Shaping a minibinder for primosomal replication protein N

The target was primosomal replication protein N from Betaproteobacteria.

Target sequence: MLTGKLLELAALRYTPAGIPALNFRIVHHSQQVEAGSPRLVECEMPALALGQTALLLAGAKPGDALRLTGFLAAKSLKSRTPVLHVNEIEFLEGIDHGI

Starting minibinder: SNEEEEYEEVLEFLIAFAEQLRGYSLPVRLKIFRRAAKEIRKFLKDEMGFSDEEIDEILGEVEKVIRSD

Here is the predicted structure of the unmutated complex.
């Protein structure tokens, strides 16, 4: 589970099997305790949504706060850059209060 | 027919999308749906080959689900 704000959205696209797909980036902020010491965390994560989840993301906009559930996978066989594969989205406060 | 089966499969897929919005208030559900609908229309027309009339029917059914409790 990862919380963050939607940073960037690519255009909705389709896999060769015809499944909707949407690449996006999320920025995460939190405060953690590591070895007994507080630590502020900020990171960006590339993410991918497929199917109905991609359609949900198509209804969001940059700045929206999201809670995401999914798994990490390598970008490709040759790239170990992690991508968050999203199975479930919850839209949080501040969604679509304006445009 | 294959066309009828394809229509119903797409409708079921989009209804499943709509069901994932039930946890939100109606205004939020409609705003998300309306934004997503722009991309859904392109998908149905460009990738699935539905007519504008068929797309209106499909999205009308999906909106009924969005509005239902």
């Amino acid at each position: 589970m990862l919380t963050g704000k939607l940073l960037e959205l690519a255009a909705l696209r389709y896999t060769p099997a015809g499944i909707p797909a949407l690449n996006f980036r999320i920025v995460h902020h939190s405060q953690q305790v590591e070895a007994g010491s507080p630590r502020l965390v900020e990171c960006e994560m590339p993410a991918l949504a497929l199917g109905q989840t991609a359609l949900l993301l198509a209804g969001a906009k940059p700045g929206d706060a999201l809670r995401l559930t999914g798994f990490l996978a390598a970008k490709s066989l040759k790239s170990r850059t992690p991508v968050l594969h999203v199975n479930e989205i919850e839209f949080l406060e501040g969604i679509d209060h304006g445009i | 027919s294959n066309e009828e089966e394809e229509y119903e499969e797409v409708l079921e897929f989009l209804i499943a999308f709509a069901e994932q919005l039930r946890g939100y208030s109606l205004p939020v559900r409609l705003k998300i749906f309306r934004r997503a609908a722009k991309e859904i229309r392109k998908f149905l027309k460009d990738e699935m080959g539905f007519s504008d009339e068929e797309i209106d029917e499909i999205l009308g059914e999906v909106e009924k689900v969005i509005r239902s409790d």

None of these binders was made or tested, so every structure and every effect on binding described here is a prediction.

The first trial, A36E in the binder's second helix, was predicted to diminish binding sharply. The alanine had rested against the target's A58, and with glutamate the binder could not be placed reliably. A likely reading is that this close approach left little room for a longer, charged side chain. The starting design remained the baseline.

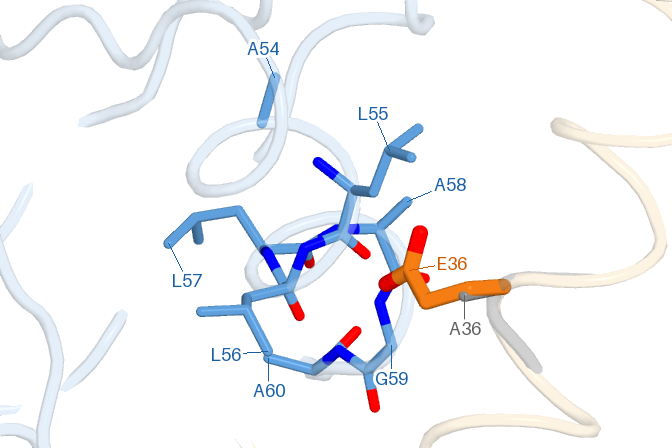
A36E overlaid on the earlier design's pose near target L55, A58 and G59, with the old side chain gray, the new one orange and target residues blue. In every panel, a dashed line is a polar contact in that particular model; only those that persist from model to model count as bonds in the text.

The second trial paired F17Y/K31H and was predicted to diminish binding. F17, in the first helix, had lain against the target's Q52, L55 and L56, while K31, in the second, had only grazed target D96. The variant gave no trustworthy arrangement of the two proteins. An added hydroxyl may have been awkward beside those leucines, but the histidine could also have contributed, and neither swap was kept.

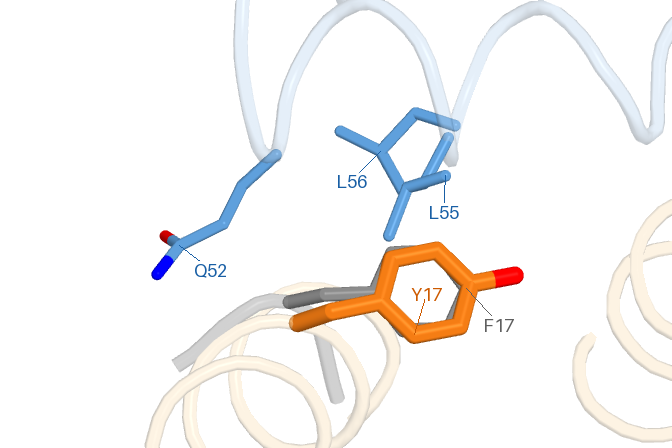
F17Y beside target Q52, L55 and L56.

F17V/V28F, the third trial, was predicted to boost binding, and it became the baseline. The smaller valine at 17 still met the target's Q52, L55 and L56. Position 28 in the second helix, previously without a lasting contact, now laid a ring against target F91 and E93. Elsewhere, binder L21 reached F91, and binder Q20 and S25 formed hydrogen bonds to Q52 and E93, respectively. Binder F13 left target P20, and binder A16 eased away from Q52. The tighter fit around F91 plausibly helped, although the two swaps shared the credit.

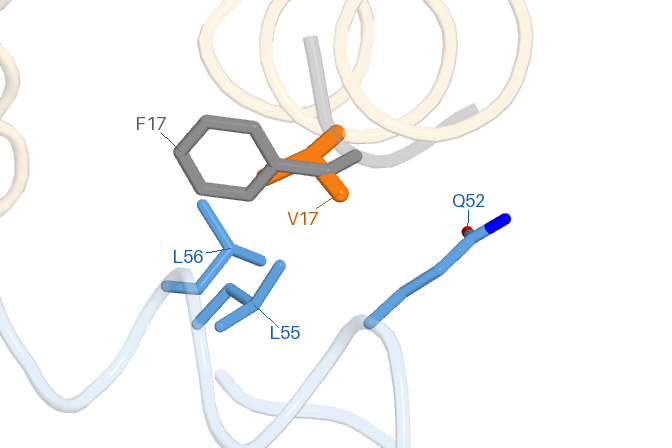
F17V with target Q52, L55 and L56.

With V17I/Y24F, the fourth trial, predicted binding diminished steeply, and the baseline stood. Y24, in the loop between the first two helices, had touched the target's F91 and E93 and hydrogen-bonded to the backbone of F91. Phenylalanine lacks the hydroxyl for that bond, while isoleucine added bulk where V17 had met the target's leucines. Either might have mattered, and no dependable pose emerged to tell them apart.

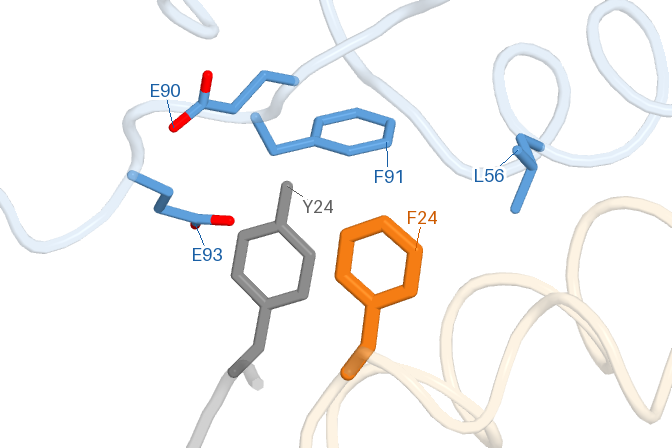
Y24F near target L56, E90, F91 and E93.

The fifth trial, I32F, was predicted to diminish binding and was dropped. In the second helix, isoleucine had covered the target's G59 and F91, and the ring kept both and reached L56 as well. Binder F43 and M48 also picked up target R13 and Y14, respectively. However, binder S25 lost its hydrogen bond to E93, and binder E39 slipped off A58. The extra bulk may have shifted an already snug fit, a reminder that touching more of the target need not help.

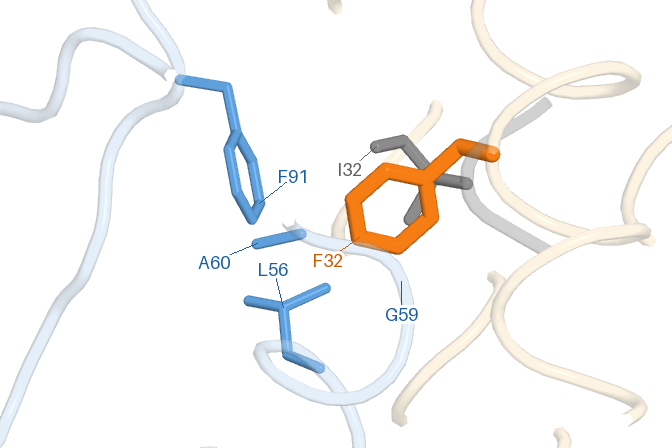
I32F among target L56, G59, A60 and F91.

In the sixth trial, F13V was predicted to boost binding and was carried forward. This first-helix phenylalanine had pressed on the target's G51, Q52 and L55, whereas valine only brushed the last two. Meanwhile, binder F43 gained target R13 and binder M48 gained target Y14, though binder E39 loosened from A58. Removing the ring may have let the binder settle better. Those same shifts had accompanied I32F, however, so they could not explain the gain alone.

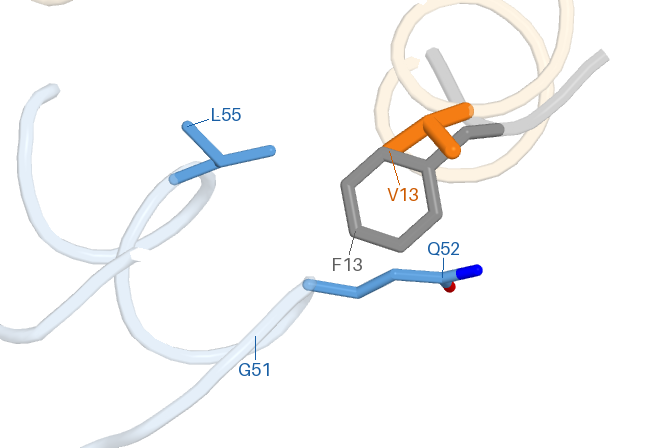
F13V next to target G51, Q52 and L55.

The seventh trial combined A16K/V17M/R35Y, and predicted binding diminished. In the first helix, lysine leaned on the target's Q52, which alanine had scarcely reached, and methionine kept valine's partners. In the second helix, R35 had hydrogen-bonded to the backbone of target G59 and formed a salt bridge with target D64. Tyrosine stayed against G59 and K61 but made neither bond. Binder Q20 also lost its bond to Q52, and binder A36 left A58. These losses probably outweighed new packing on target Q52 and L55, though no single swap could be blamed. The baseline was unchanged.

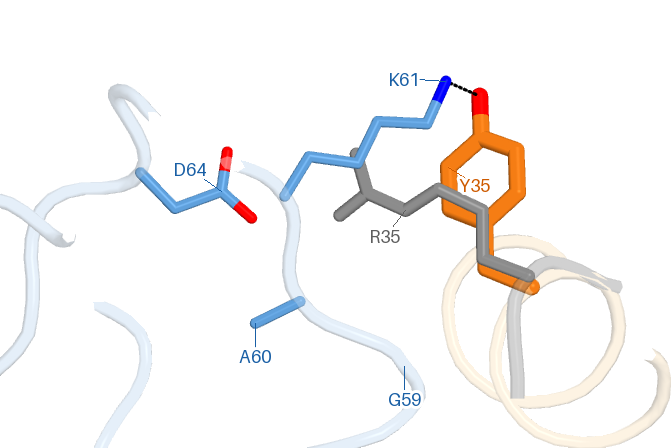
R35Y with target G59, A60, K61 and D64.

Y24L/K31L/A36S made up the eighth trial, was predicted to diminish binding severely, and was set aside. Leucine at 24 could not reproduce tyrosine's hydrogen bond to the target's F91 backbone, and serine at 36 put a polar group where alanine had met target A58. K31 had held no lasting contact. With the binder's placement uncertain, the cause stayed open, but positions 24 and 36 had both featured in earlier steep declines.

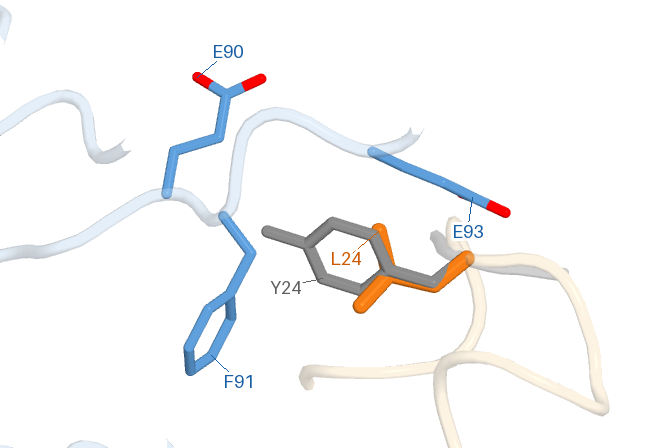
Y24L overlaid on the earlier design's pose, near target E90, F91 and E93.

The ninth trial, A16E, left predicted binding essentially unchanged. Where alanine had skimmed the target's Q52, glutamate formed a hydrogen bond to it. Such a bond at the edge of an interface may only replace bonds to water, which would explain the lack of benefit. The baseline kept its alanine.

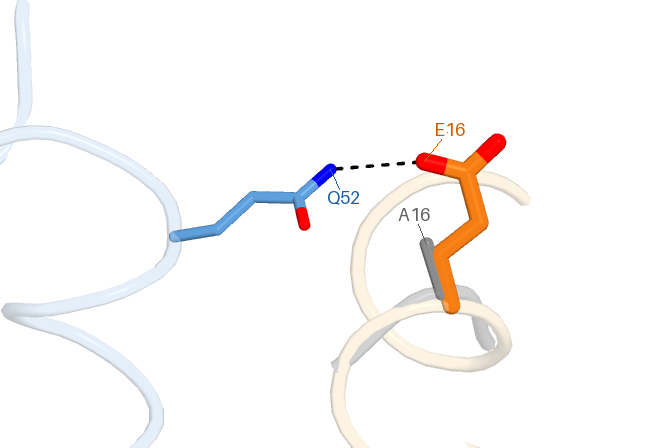
A16E and target Q52.

For the tenth trial, F28R, the prediction was greatly diminished binding. Arginine stayed against the target's E93 and hydrogen-bonded to the backbone of target L92, but it gave up the ring's contact with F91. Binder L21 lost F91 too, and new contacts from binder E39 and I40 did not compensate. This single swap suggested that nonpolar cover for F91 was worth more than a positive charge near E93. Phenylalanine stayed.

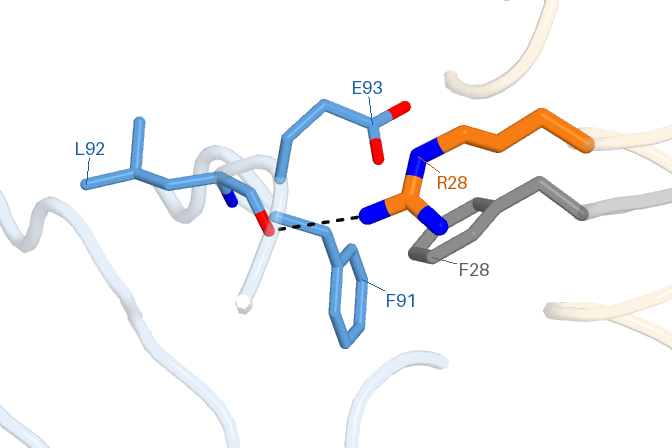
F28R beside target F91, L92 and E93.

K64R, in the eleventh trial, made no appreciable difference to predicted binding and was not adopted. The position lay in the binder's third helix, where neither lysine nor arginine engaged the target steadily. Exchanging one positive side chain for another so far from the interface gave little reason for change.

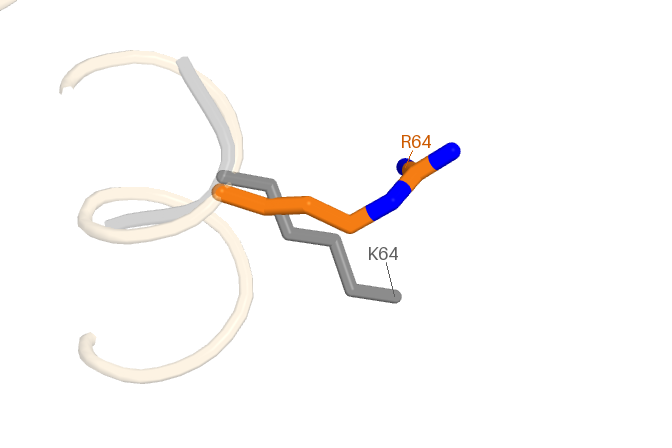
K64R, with no target residue near enough to be drawn.

In the twelfth trial, F43M was predicted to leave binding about level. Late in the second helix, F43 had spread across the target's L12, R13, Y14 and P20. Methionine kept all but R13, while binder E39 and I40 gained target L12 and L55, respectively. A flexible nonpolar chain apparently served this patch about as well as a ring, and the baseline retained F43.

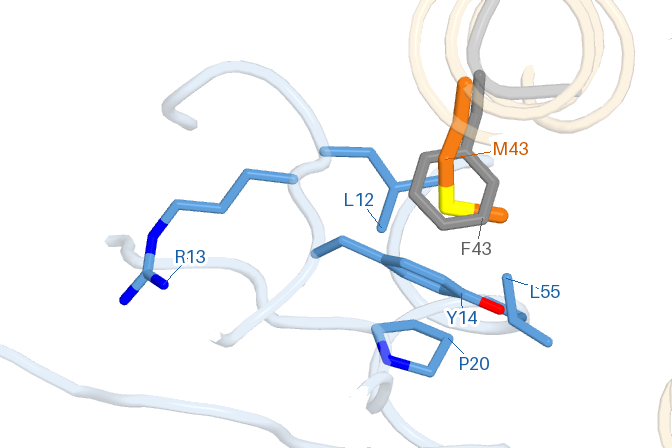
F43M near target L12, R13, Y14, P20 and L55.

The thirteenth trial brought together V13A/A16E/A36V and was predicted to diminish binding. Alanine at 13 touched the target as lightly as valine had, and E16 lay against target Q52 without its earlier hydrogen bond. V36 traded alanine's firm contact with target A58 for glancing ones with L55, L56, A58 and G59. Binder Q20 lost its bond to Q52 and binder F28 left E93, although binder E39 and I40 gained contacts. Since A16E alone had been neutral, suspicion fell on the others, particularly the added bulk at 36. None was retained.

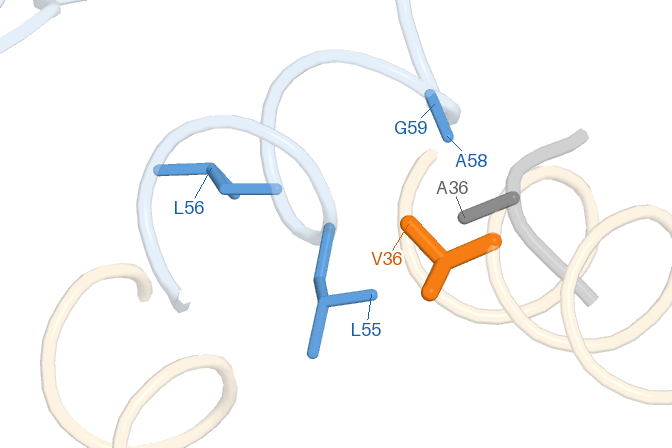
A36V facing target L55, L56, A58 and G59.

Predicted binding also diminished in the fourteenth trial, with L21I. Near the end of the first helix, leucine had bridged the target's L56 and F91. Isoleucine lost F91 and hardly reached L56, and a new contact between binder I40 and target L55 did not make up for it. The two side chains are the same size, but isoleucine branches closer to the backbone, so shape was the likely problem. The baseline kept L21.

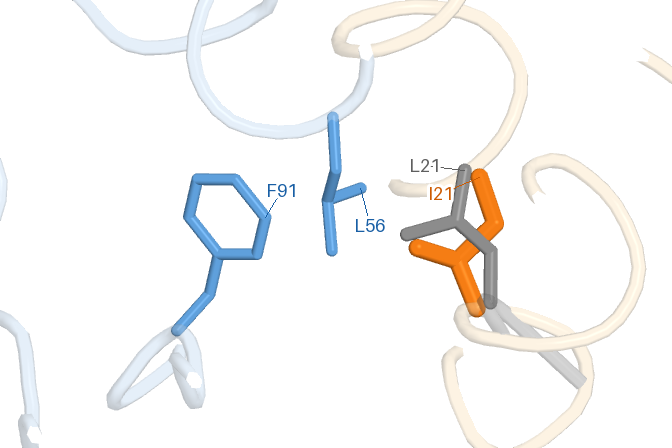
L21I with target L56 and F91.

The fifteenth trial, E6R/K38P/E39K, was predicted to boost binding and supplied the new baseline. Positions 6 and 38, in the first and second helices, had no lasting target contact before or after. E39 had just skimmed the target's L12 and A58, whereas lysine packed against A58 and hydrogen-bonded to the backbones of A58 and A60. Its amino group can donate to backbone carbonyls, as a charged glutamate cannot. Binder L14 also reached target L55, and binder Y24 regained E93. K39 was the most visible explanation, but it was never tried alone, and the altered overall charge or the proline, which tends to bend helices, may have contributed.

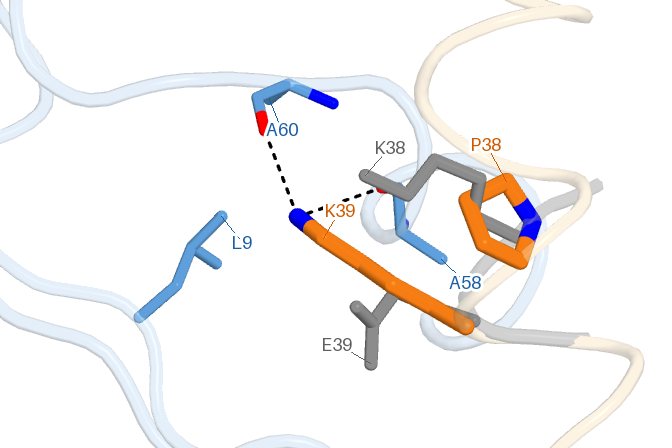
E39K and K38P near target L9, A58 and A60.

The sixteenth trial, I40F/F43M, was predicted to be roughly neutral for binding. In the second helix, F40 sat firmly on the target's L12 and L55, which isoleucine had only brushed. M43 kept L12 and Y14 and added L55, but let go of target R13 and P20. Binder K39 also lost its bond to A60. Gains and losses seemed to cancel, and the baseline held.

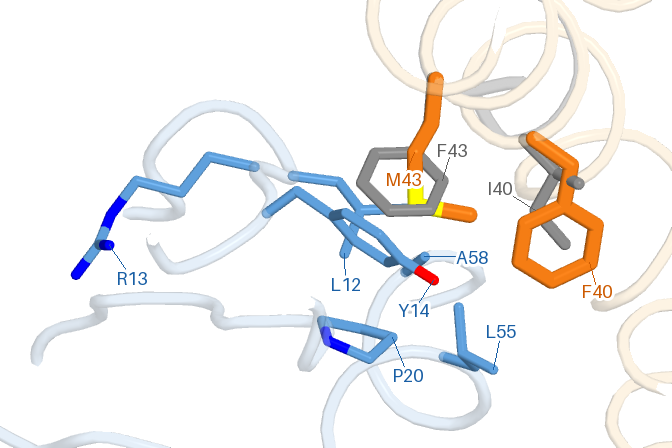
I40F and F43M among target L12, R13, Y14, P20, L55 and A58.

The best design overall was therefore that of the fifteenth trial, carrying E6R/F13V/F17V/V28F/K38P/E39K. It was predicted to bind far better than the starting design, with a confidently modelled interface.

Final minibinder: SNEEERYEEVLEVLIAVAEQLRGYSLPFRLKIFRRAAPKIRKFLKDEMGFSDEEIDEILGEVEKVIRSD

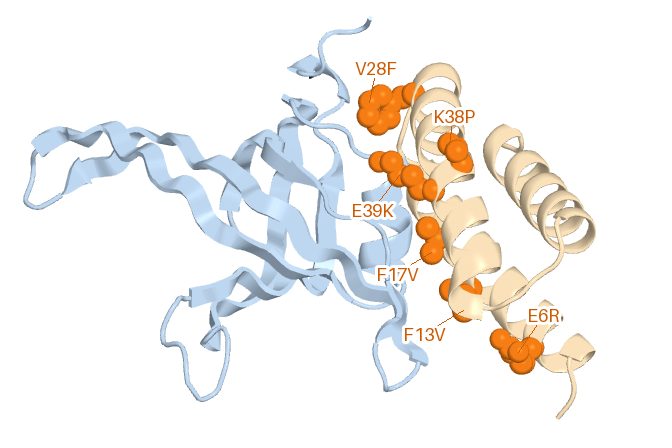
The final complex, with the target pale blue, the binder pale orange and the side chains that differ from the start as orange spheres.

The predictions favored close nonpolar cover of the target's F91, from leucine at binder position 21, phenylalanine at 28 and isoleucine at 32. Beside them, binder Y24 bonded to the F91 backbone and S25 to E93. Against the target helix bearing Q52, L55 and L56, the preferred design had compact valines at 13 and 17, with L14 packing and Q20 hydrogen-bonding. Around target A58 to D64, it had alanine at 36, flanked by the long, positive donors R35 and K39. The patch around target Y14, also touched by binder E47 and M48, accepted either phenylalanine or methionine at 43.

The predictions argued against a charge at 28 or 36, a ring at 32 or 13, and isoleucine at 21. Replacing Y24 or R35 also looked risky, though that evidence came only from combined swaps. Overall, they favored side chains that fitted the available space and preserved their neighbors' hydrogen bonds over those that simply added contact.